The target is a BolA-like protein from Betaproteobacteria.

Target sequence: MKPTPEALLQRLKQHFPDAHITVQDDSHHHRGHAGAAGGAGHFAVTLVSPVFAGLPTVRRHRLVYDAVADWMPHRIHALSIRAEVPGN

Starting antibody Fv, with heavy and light chains each numbered sequentially: VH: EVQLVQSGAEVKKPGESLKISCKGSGYISDDSYDGWVRQMPGKGLEWMGIIFYYDSDTRYSPSFQGQVTISADKSISTAYLQWSSLKASDTAMYYCARSDYSDDGIELEIWGQGTMVTVSS VL: DIQMTQSPSTLSASVGDRVTITCRASQSISNYLAWYQQRPGKAPKLLIYKISNLQSGVPSRFSGSGSGTEFTLTISSLQPDDFATYYCQHIDILLLAFTFGQGTKVEIK

Nothing here was measured: all structures and binding effects are computational predictions.

If light p.Leu94Lys and p.Leu95Pro are introduced into the starting design, our first template, the predicted verdict is severe impairment. In the template, both CDR-L3 leucines rest against target Tyr65, and Leu94 also reaches target His61 and Arg62. The variant has no reliable pose. Lysine would bring positive charge near Arg62 and proline would constrain the loop, so either could be responsible. Both mutations are discarded.

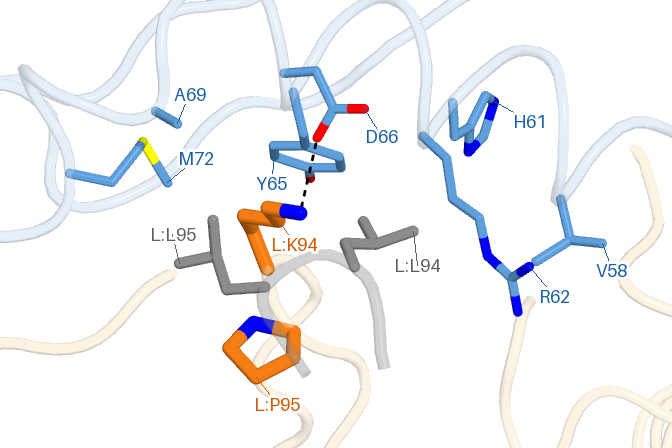
Light p.Leu94Lys and p.Leu95Pro near target His61, Arg62 and Tyr65, with old side chains in gray, new ones in orange and target residues in blue. Throughout, dashed lines are the polar contacts of just the one model drawn; only those that persist from model to model count as bonds in the text.

With heavy p.Arg59Pro and light p.Ser30Ala, the predicted hold on the target is about the same. Proline removes a positive charge in CDR-H2 that sat close to target Arg62, and makes no lasting contact itself. In CDR-L1, the serine grazed target Pro73, whereas alanine packs against target His77. Relieving a repulsion sounds useful, but the pair brings no net benefit and is not kept.

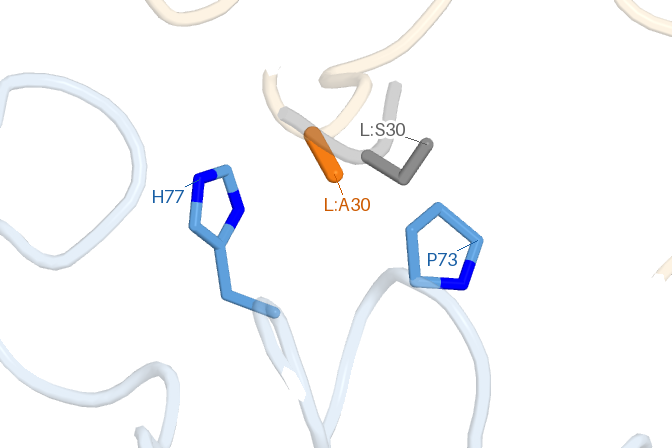
Light p.Ser30Ala with target Pro73 and His77.

Light p.Ile93Leu and p.Leu94Tyr leave the modelled hold tighter than the template's. Light Ile93 only brushed target Val58 and Arg62, but now the backbone at both mutated positions hydrogen-bonds to Arg62. Light Tyr94 keeps the packing on target Tyr65 and extends to Met72, a surface that plausibly suits a broad aromatic ring.

The pose also shifts. Heavy Asp103 gains a hydrogen bond to target His61 and packs on target Arg82, while heavy Asp31 gains a bond to target Thr57 and loses one to the Val58 backbone. Heavy Asp30 stops packing on target Pro56, and heavy Asp57 gives up its salt bridge to target Arg62. The gain belongs to this whole rearrangement, and the design becomes the template.

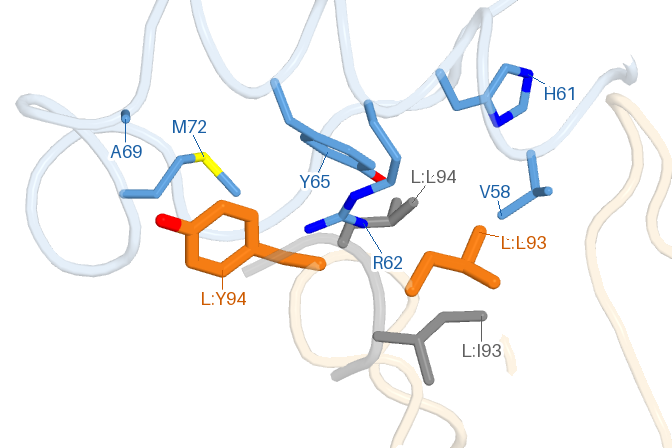
Light p.Ile93Leu and p.Leu94Tyr with target Arg62, Tyr65 and Met72.

What heavy p.Tyr33Phe and p.Asp57Glu do to predicted binding is improve it. Neither aromatic residue at heavy position 33 makes steady contact with the target. In CDR-H2, Asp57 had come to pack against and form a salt bridge with target Arg59, and the longer glutamate preserves the bridge. Elsewhere, heavy Asp103 adds a hydrogen bond to the backbone of target Ala83. A subtle adjustment of the loops may explain the gain, though neither mutation is tested alone. Both are carried into the new template.

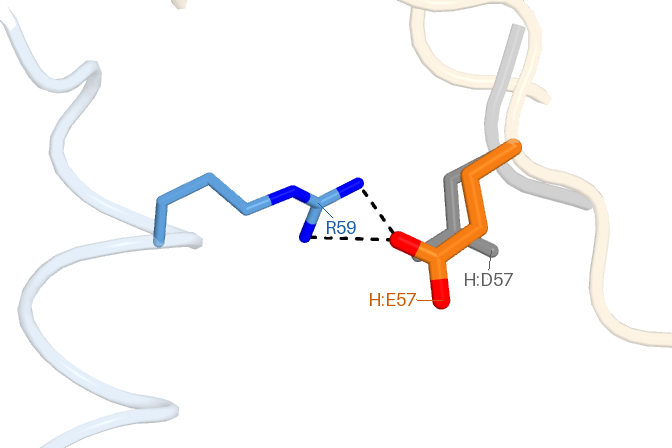
Heavy p.Asp57Glu with target Arg59.

If light p.Asn31Lys and p.Ala97Arg are introduced, the expected verdict is essentially no change. Light Asn31 scarcely reached target His30. The longer lysine hydrogen-bonds to target Ser80, as does the neighbouring light Tyr32, while position 97 has no steady contact before or after. New hydrogen bonds need not pay, perhaps because they replace bonds to water. The template stays.

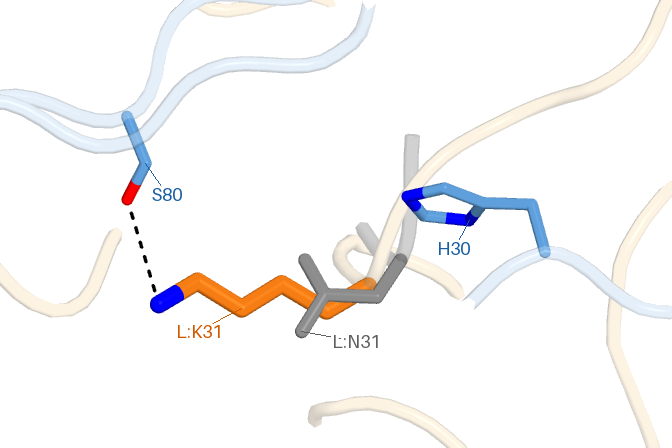
Light p.Asn31Lys with target His30 and Ser80.

With heavy p.Asp31Leu and p.Arg59Gln, the predicted hold loosens sharply, and no dependable pose emerges. Heavy Asp31, in CDR-H1, hydrogen-bonded to both the backbone and side chain of target Thr57, which a leucine side chain cannot do. Glutamine removes the heavy-chain charge near target Arg62, but the earlier proline design tolerated that loss. Asp31 is therefore the likelier source of the damage, and the pair is dropped.

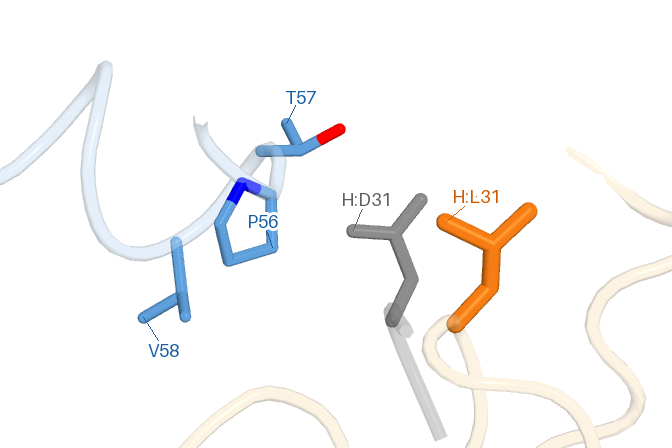
Heavy p.Asp31Leu, laid onto the template's pose, with target Pro56, Thr57 and Val58.

Heavy p.Asp103Ser and light p.Ser28Gly leave the computed hold looser. Heavy Asp103, in CDR-H3, linked target His61, Arg82 and the Ala83 backbone, whereas serine merely grazes His61 and Ile81. Its neighbour, heavy Asp104, also loses its salt bridge to Arg82. Light position 28 trades a hydrogen bond to the target His30 backbone for one from its own backbone to target His77. Extra packing by heavy Asp31 does not compensate, probably because the acidic grip on Arg82 is gone. The template is retained.

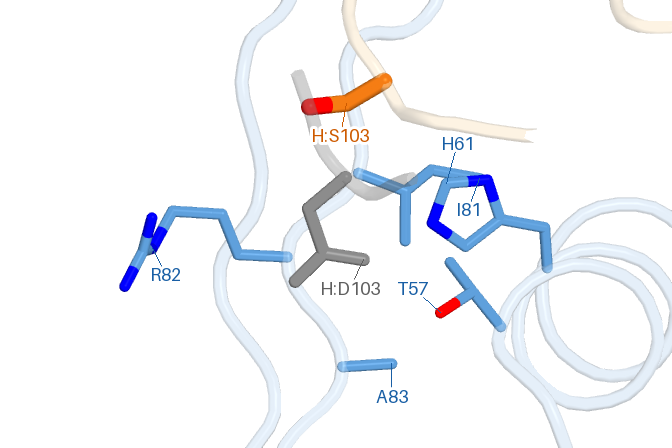
Heavy p.Asp103Ser with target His61, Ile81, Arg82 and Ala83.

What light p.Asn31Lys and p.Ile51Val do to modelled binding is essentially nothing. This time the lysine only brushes target Ser80, replacing the asparagine's faint contact with target His30, so its earlier hydrogen bond is not a dependable feature. Position 51, in CDR-L2, has no steady contact as either isoleucine or valine. Neither mutation is kept.

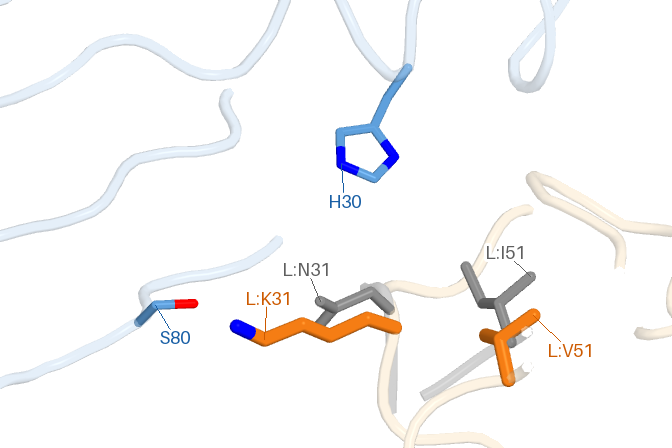
Light p.Asn31Lys and p.Ile51Val with target His30 and Ser80.

If heavy p.Ile28Leu and light p.Asn31Lys are introduced, the predicted verdict is no real change. Heavy position 28 engages the target with neither isomer, and the lysine again exchanges a glancing contact with target His30 for one with Ser80. Its neutral showing with different partners suggests that light position 31 contributes little. The template stands.

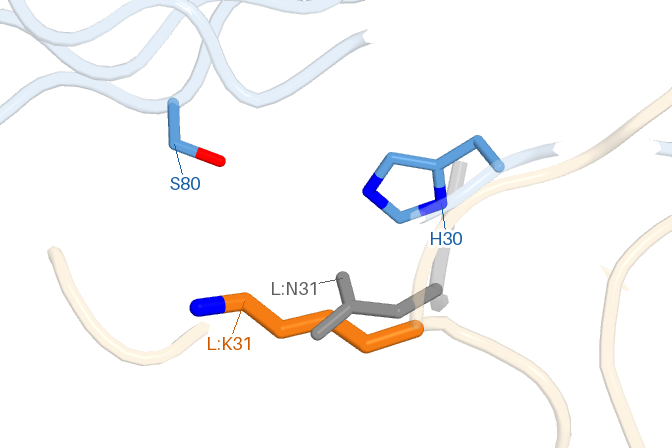
Light p.Asn31Lys with target His30 and Ser80.

With heavy p.Tyr101Met and p.Ser102Met, the expected hold loosens greatly, and the binder cannot be placed with confidence. Heavy Tyr101 packed against target Thr57, Val58 and His61 and hydrogen-bonded to His61, while heavy Ser102 lay lightly against Thr57 and His61. Methionine offers neither a flat ring nor a hydroxyl, and at position 102 it adds bulk that may not fit. Both mutations are rejected.

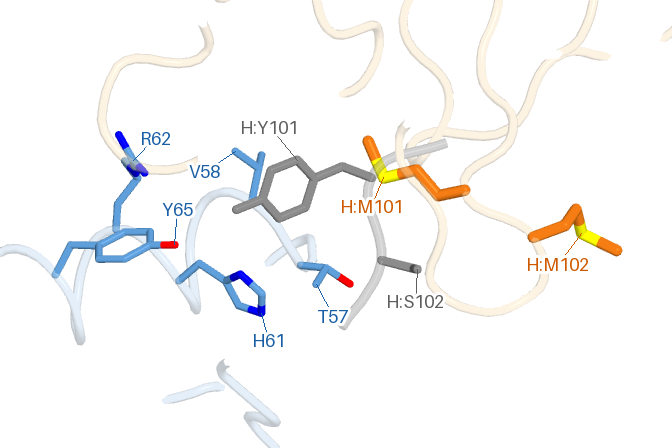
Heavy p.Tyr101Met and p.Ser102Met, laid onto the template's pose, with target Thr57, Val58 and His61.

Heavy p.Asp30Leu and p.Asp103Thr leave the predicted hold far looser, with no trustworthy pose. Heavy Asp30 had only marginal contact with target Pro56, whereas heavy Asp103 held target His61, Arg82 and Ala83. Threonine can hydrogen-bond but cannot form a salt bridge, making it the stronger suspect, although the leucine may contribute. The template is unchanged.

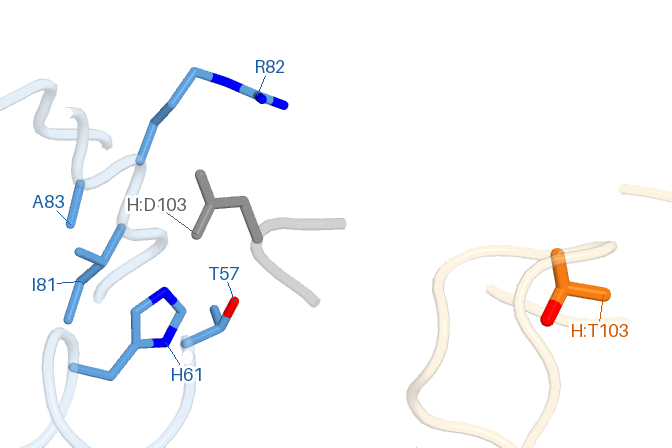
Heavy p.Asp103Thr, laid onto the template's pose, with target His61, Arg82 and Ala83.

What heavy p.Asp55Phe and light p.Leu93Ile do to computed binding is reduce it drastically. Again there is no credible pose. Phenylalanine cannot replace the salt bridge from heavy Asp55 to target Arg59. Restoring isoleucine at light position 93 may also disturb the backbone bond to target Arg62, but the starting design docked with that isoleucine, so the lost charge seems the likelier cause. Neither mutation goes forward.

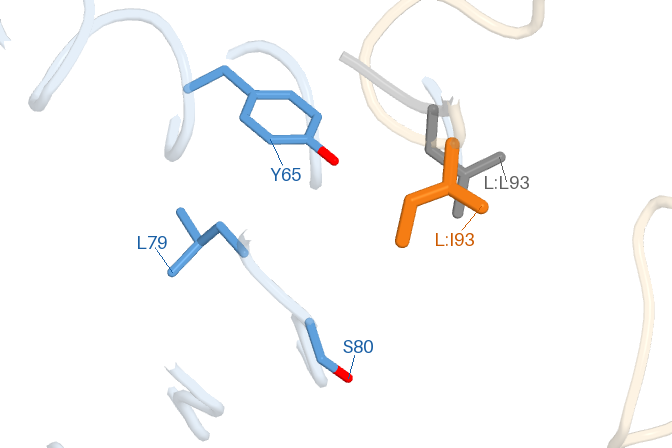
Light p.Leu93Ile, laid onto the template's pose, with target Tyr65, Leu79 and Ser80.

If heavy p.Asp31Glu and light p.Tyr94Phe are introduced, the modelled verdict is little or no change. Glutamate preserves the hydrogen bonds to target Thr57 and adds packing there and on Pro56. Phenylalanine keeps the backbone bond to target Arg62 and the packing on Tyr65 and Met72, and also reaches Ala69. Light Leu93 gains contact with Tyr65, while heavy Asp103 loses its bond to target Ala83. The template stays, but we can infer that the acid's length and the tyrosine's hydroxyl are negotiable.

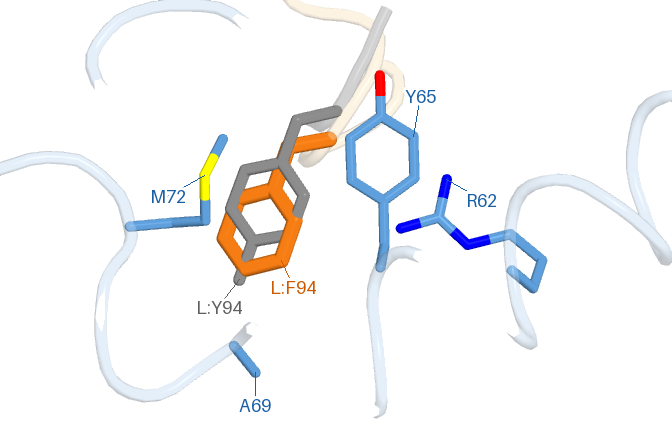
Light p.Tyr94Phe with target Arg62, Tyr65, Ala69 and Met72.

With heavy p.Asp103Ser and light p.Leu93Ser, the predicted hold loosens greatly. Heavy Ser103 replaces the aspartate's network with a hydrogen bond to the target Ile81 backbone, and heavy Asp104 again lets go of target Arg82. Light Ser93 keeps the backbone bond to target Arg62 and adds a bond to Tyr65, and heavy Asp31 gains contacts too. This design fares worse than the earlier one with Ser103, hinting that leucine's bulk matters at light position 93, though the contacts do not show why. It is discarded.

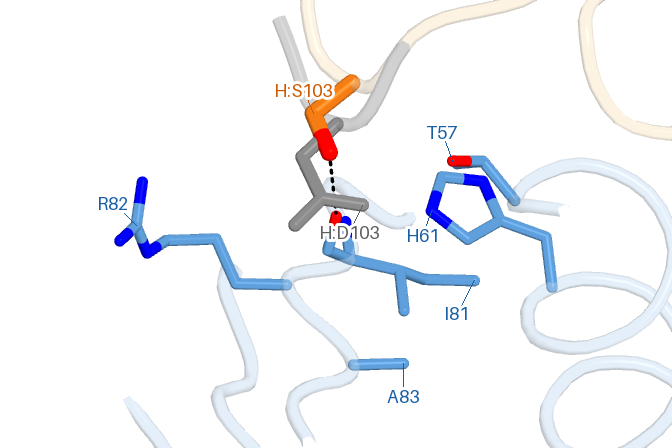
Heavy p.Asp103Ser with target His61, Ile81, Arg82 and Ala83.

Heavy p.Tyr101Glu and p.Asp103Asn leave the expected hold much looser. The ring that packed on target Thr57, Val58 and His61 is gone, as is the charge that paired with target Arg82, and neither replacement makes steady contact. The pose shifts, bringing heavy Asp104 and Ile106 to Thr57, while heavy Asp31 loses its bonds there and Asp104 leaves Arg82. An acid at position 101 apparently cannot stand in for one at 103. The template is kept.

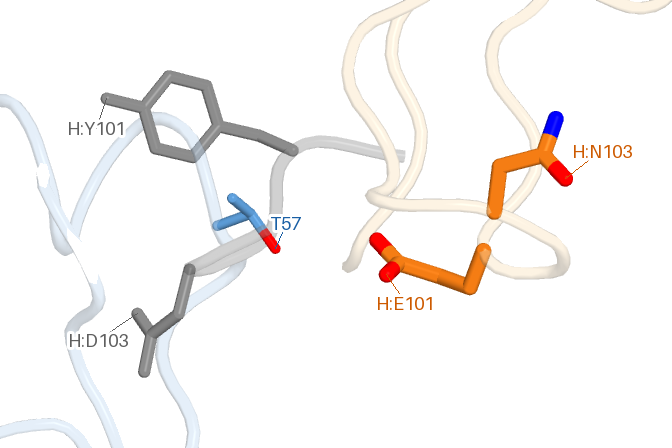
Heavy p.Tyr101Glu and p.Asp103Asn with target Thr57, the old binder laid onto the new pose.

What heavy p.Asp103Pro and light p.Tyr94His do to predicted binding is reduce it. Proline packs on target Thr57 but abandons His61, Arg82 and Ala83. Histidine behaves much like the other rings at light position 94, keeping the backbone bond to target Arg62 and packing on Tyr65, Ala69 and Met72. Heavy Asp31 picks up contacts around target Pro56 to Val58, yet losing Asp103 probably outweighs them. The pair is not adopted.

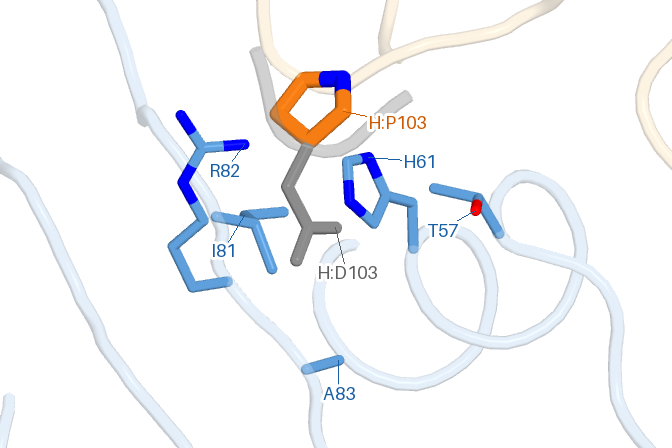
Heavy p.Asp103Pro with target Thr57, His61, Arg82 and Ala83.

The best design overall carries heavy p.Tyr33Phe and p.Asp57Glu with light p.Ile93Leu and p.Leu94Tyr. It is predicted to bind far better than the start, with moderate confidence in the modelled interface.

Final sequence: VH: EVQLVQSGAEVKKPGESLKISCKGSGYISDDSFDGWVRQMPGKGLEWMGIIFYYDSETRYSPSFQGQVTISADKSISTAYLQWSSLKASDTAMYYCARSDYSDDGIELEIWGQGTMVTVSS VL: DIQMTQSPSTLSASVGDRVTITCRASQSISNYLAWYQQRPGKAPKLLIYKISNLQSGVPSRFSGSGSGTEFTLTISSLQPDDFATYYCQHIDLYLLAFTFGQGTKVEIK

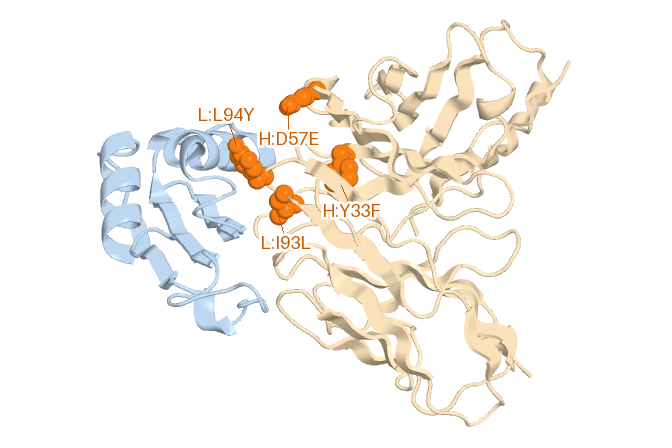
The final complex, with the target in pale blue, the binder in pale orange and side chains that differ from the start as orange spheres.

Because the mutations came in pairs, advice on single positions remains inference. The predictions favor acids facing the target's arginines: heavy Asp55 and Glu57 at Arg59, and heavy Asp103 and Asp104 at Arg82. Asp103 has the most consistent support, since every design that replaces it fares worse. Heavy position 31 suits either aspartate or glutamate, hydrogen-bonding to target Thr57.

The predictions also favor aromatic rings along the target's helical face. Heavy Tyr101 covers Thr57, Val58 and His61, while heavy Phe52 and Tyr54 rest on Val58 and Pro56, respectively. Tyrosine or phenylalanine at light position 94 covers target Tyr65 and Met72, with leucine at light position 93 and the backbone of both bonding to target Arg62.

What to avoid, by these predictions, is replacing the acids at heavy positions 31, 55 and 103 with uncharged residues, removing the ring at heavy position 101, or putting lysine and proline together at light positions 94 and 95. Extra contacts from CDR-L1 toward target His77 or Ser80 bring no predicted gain.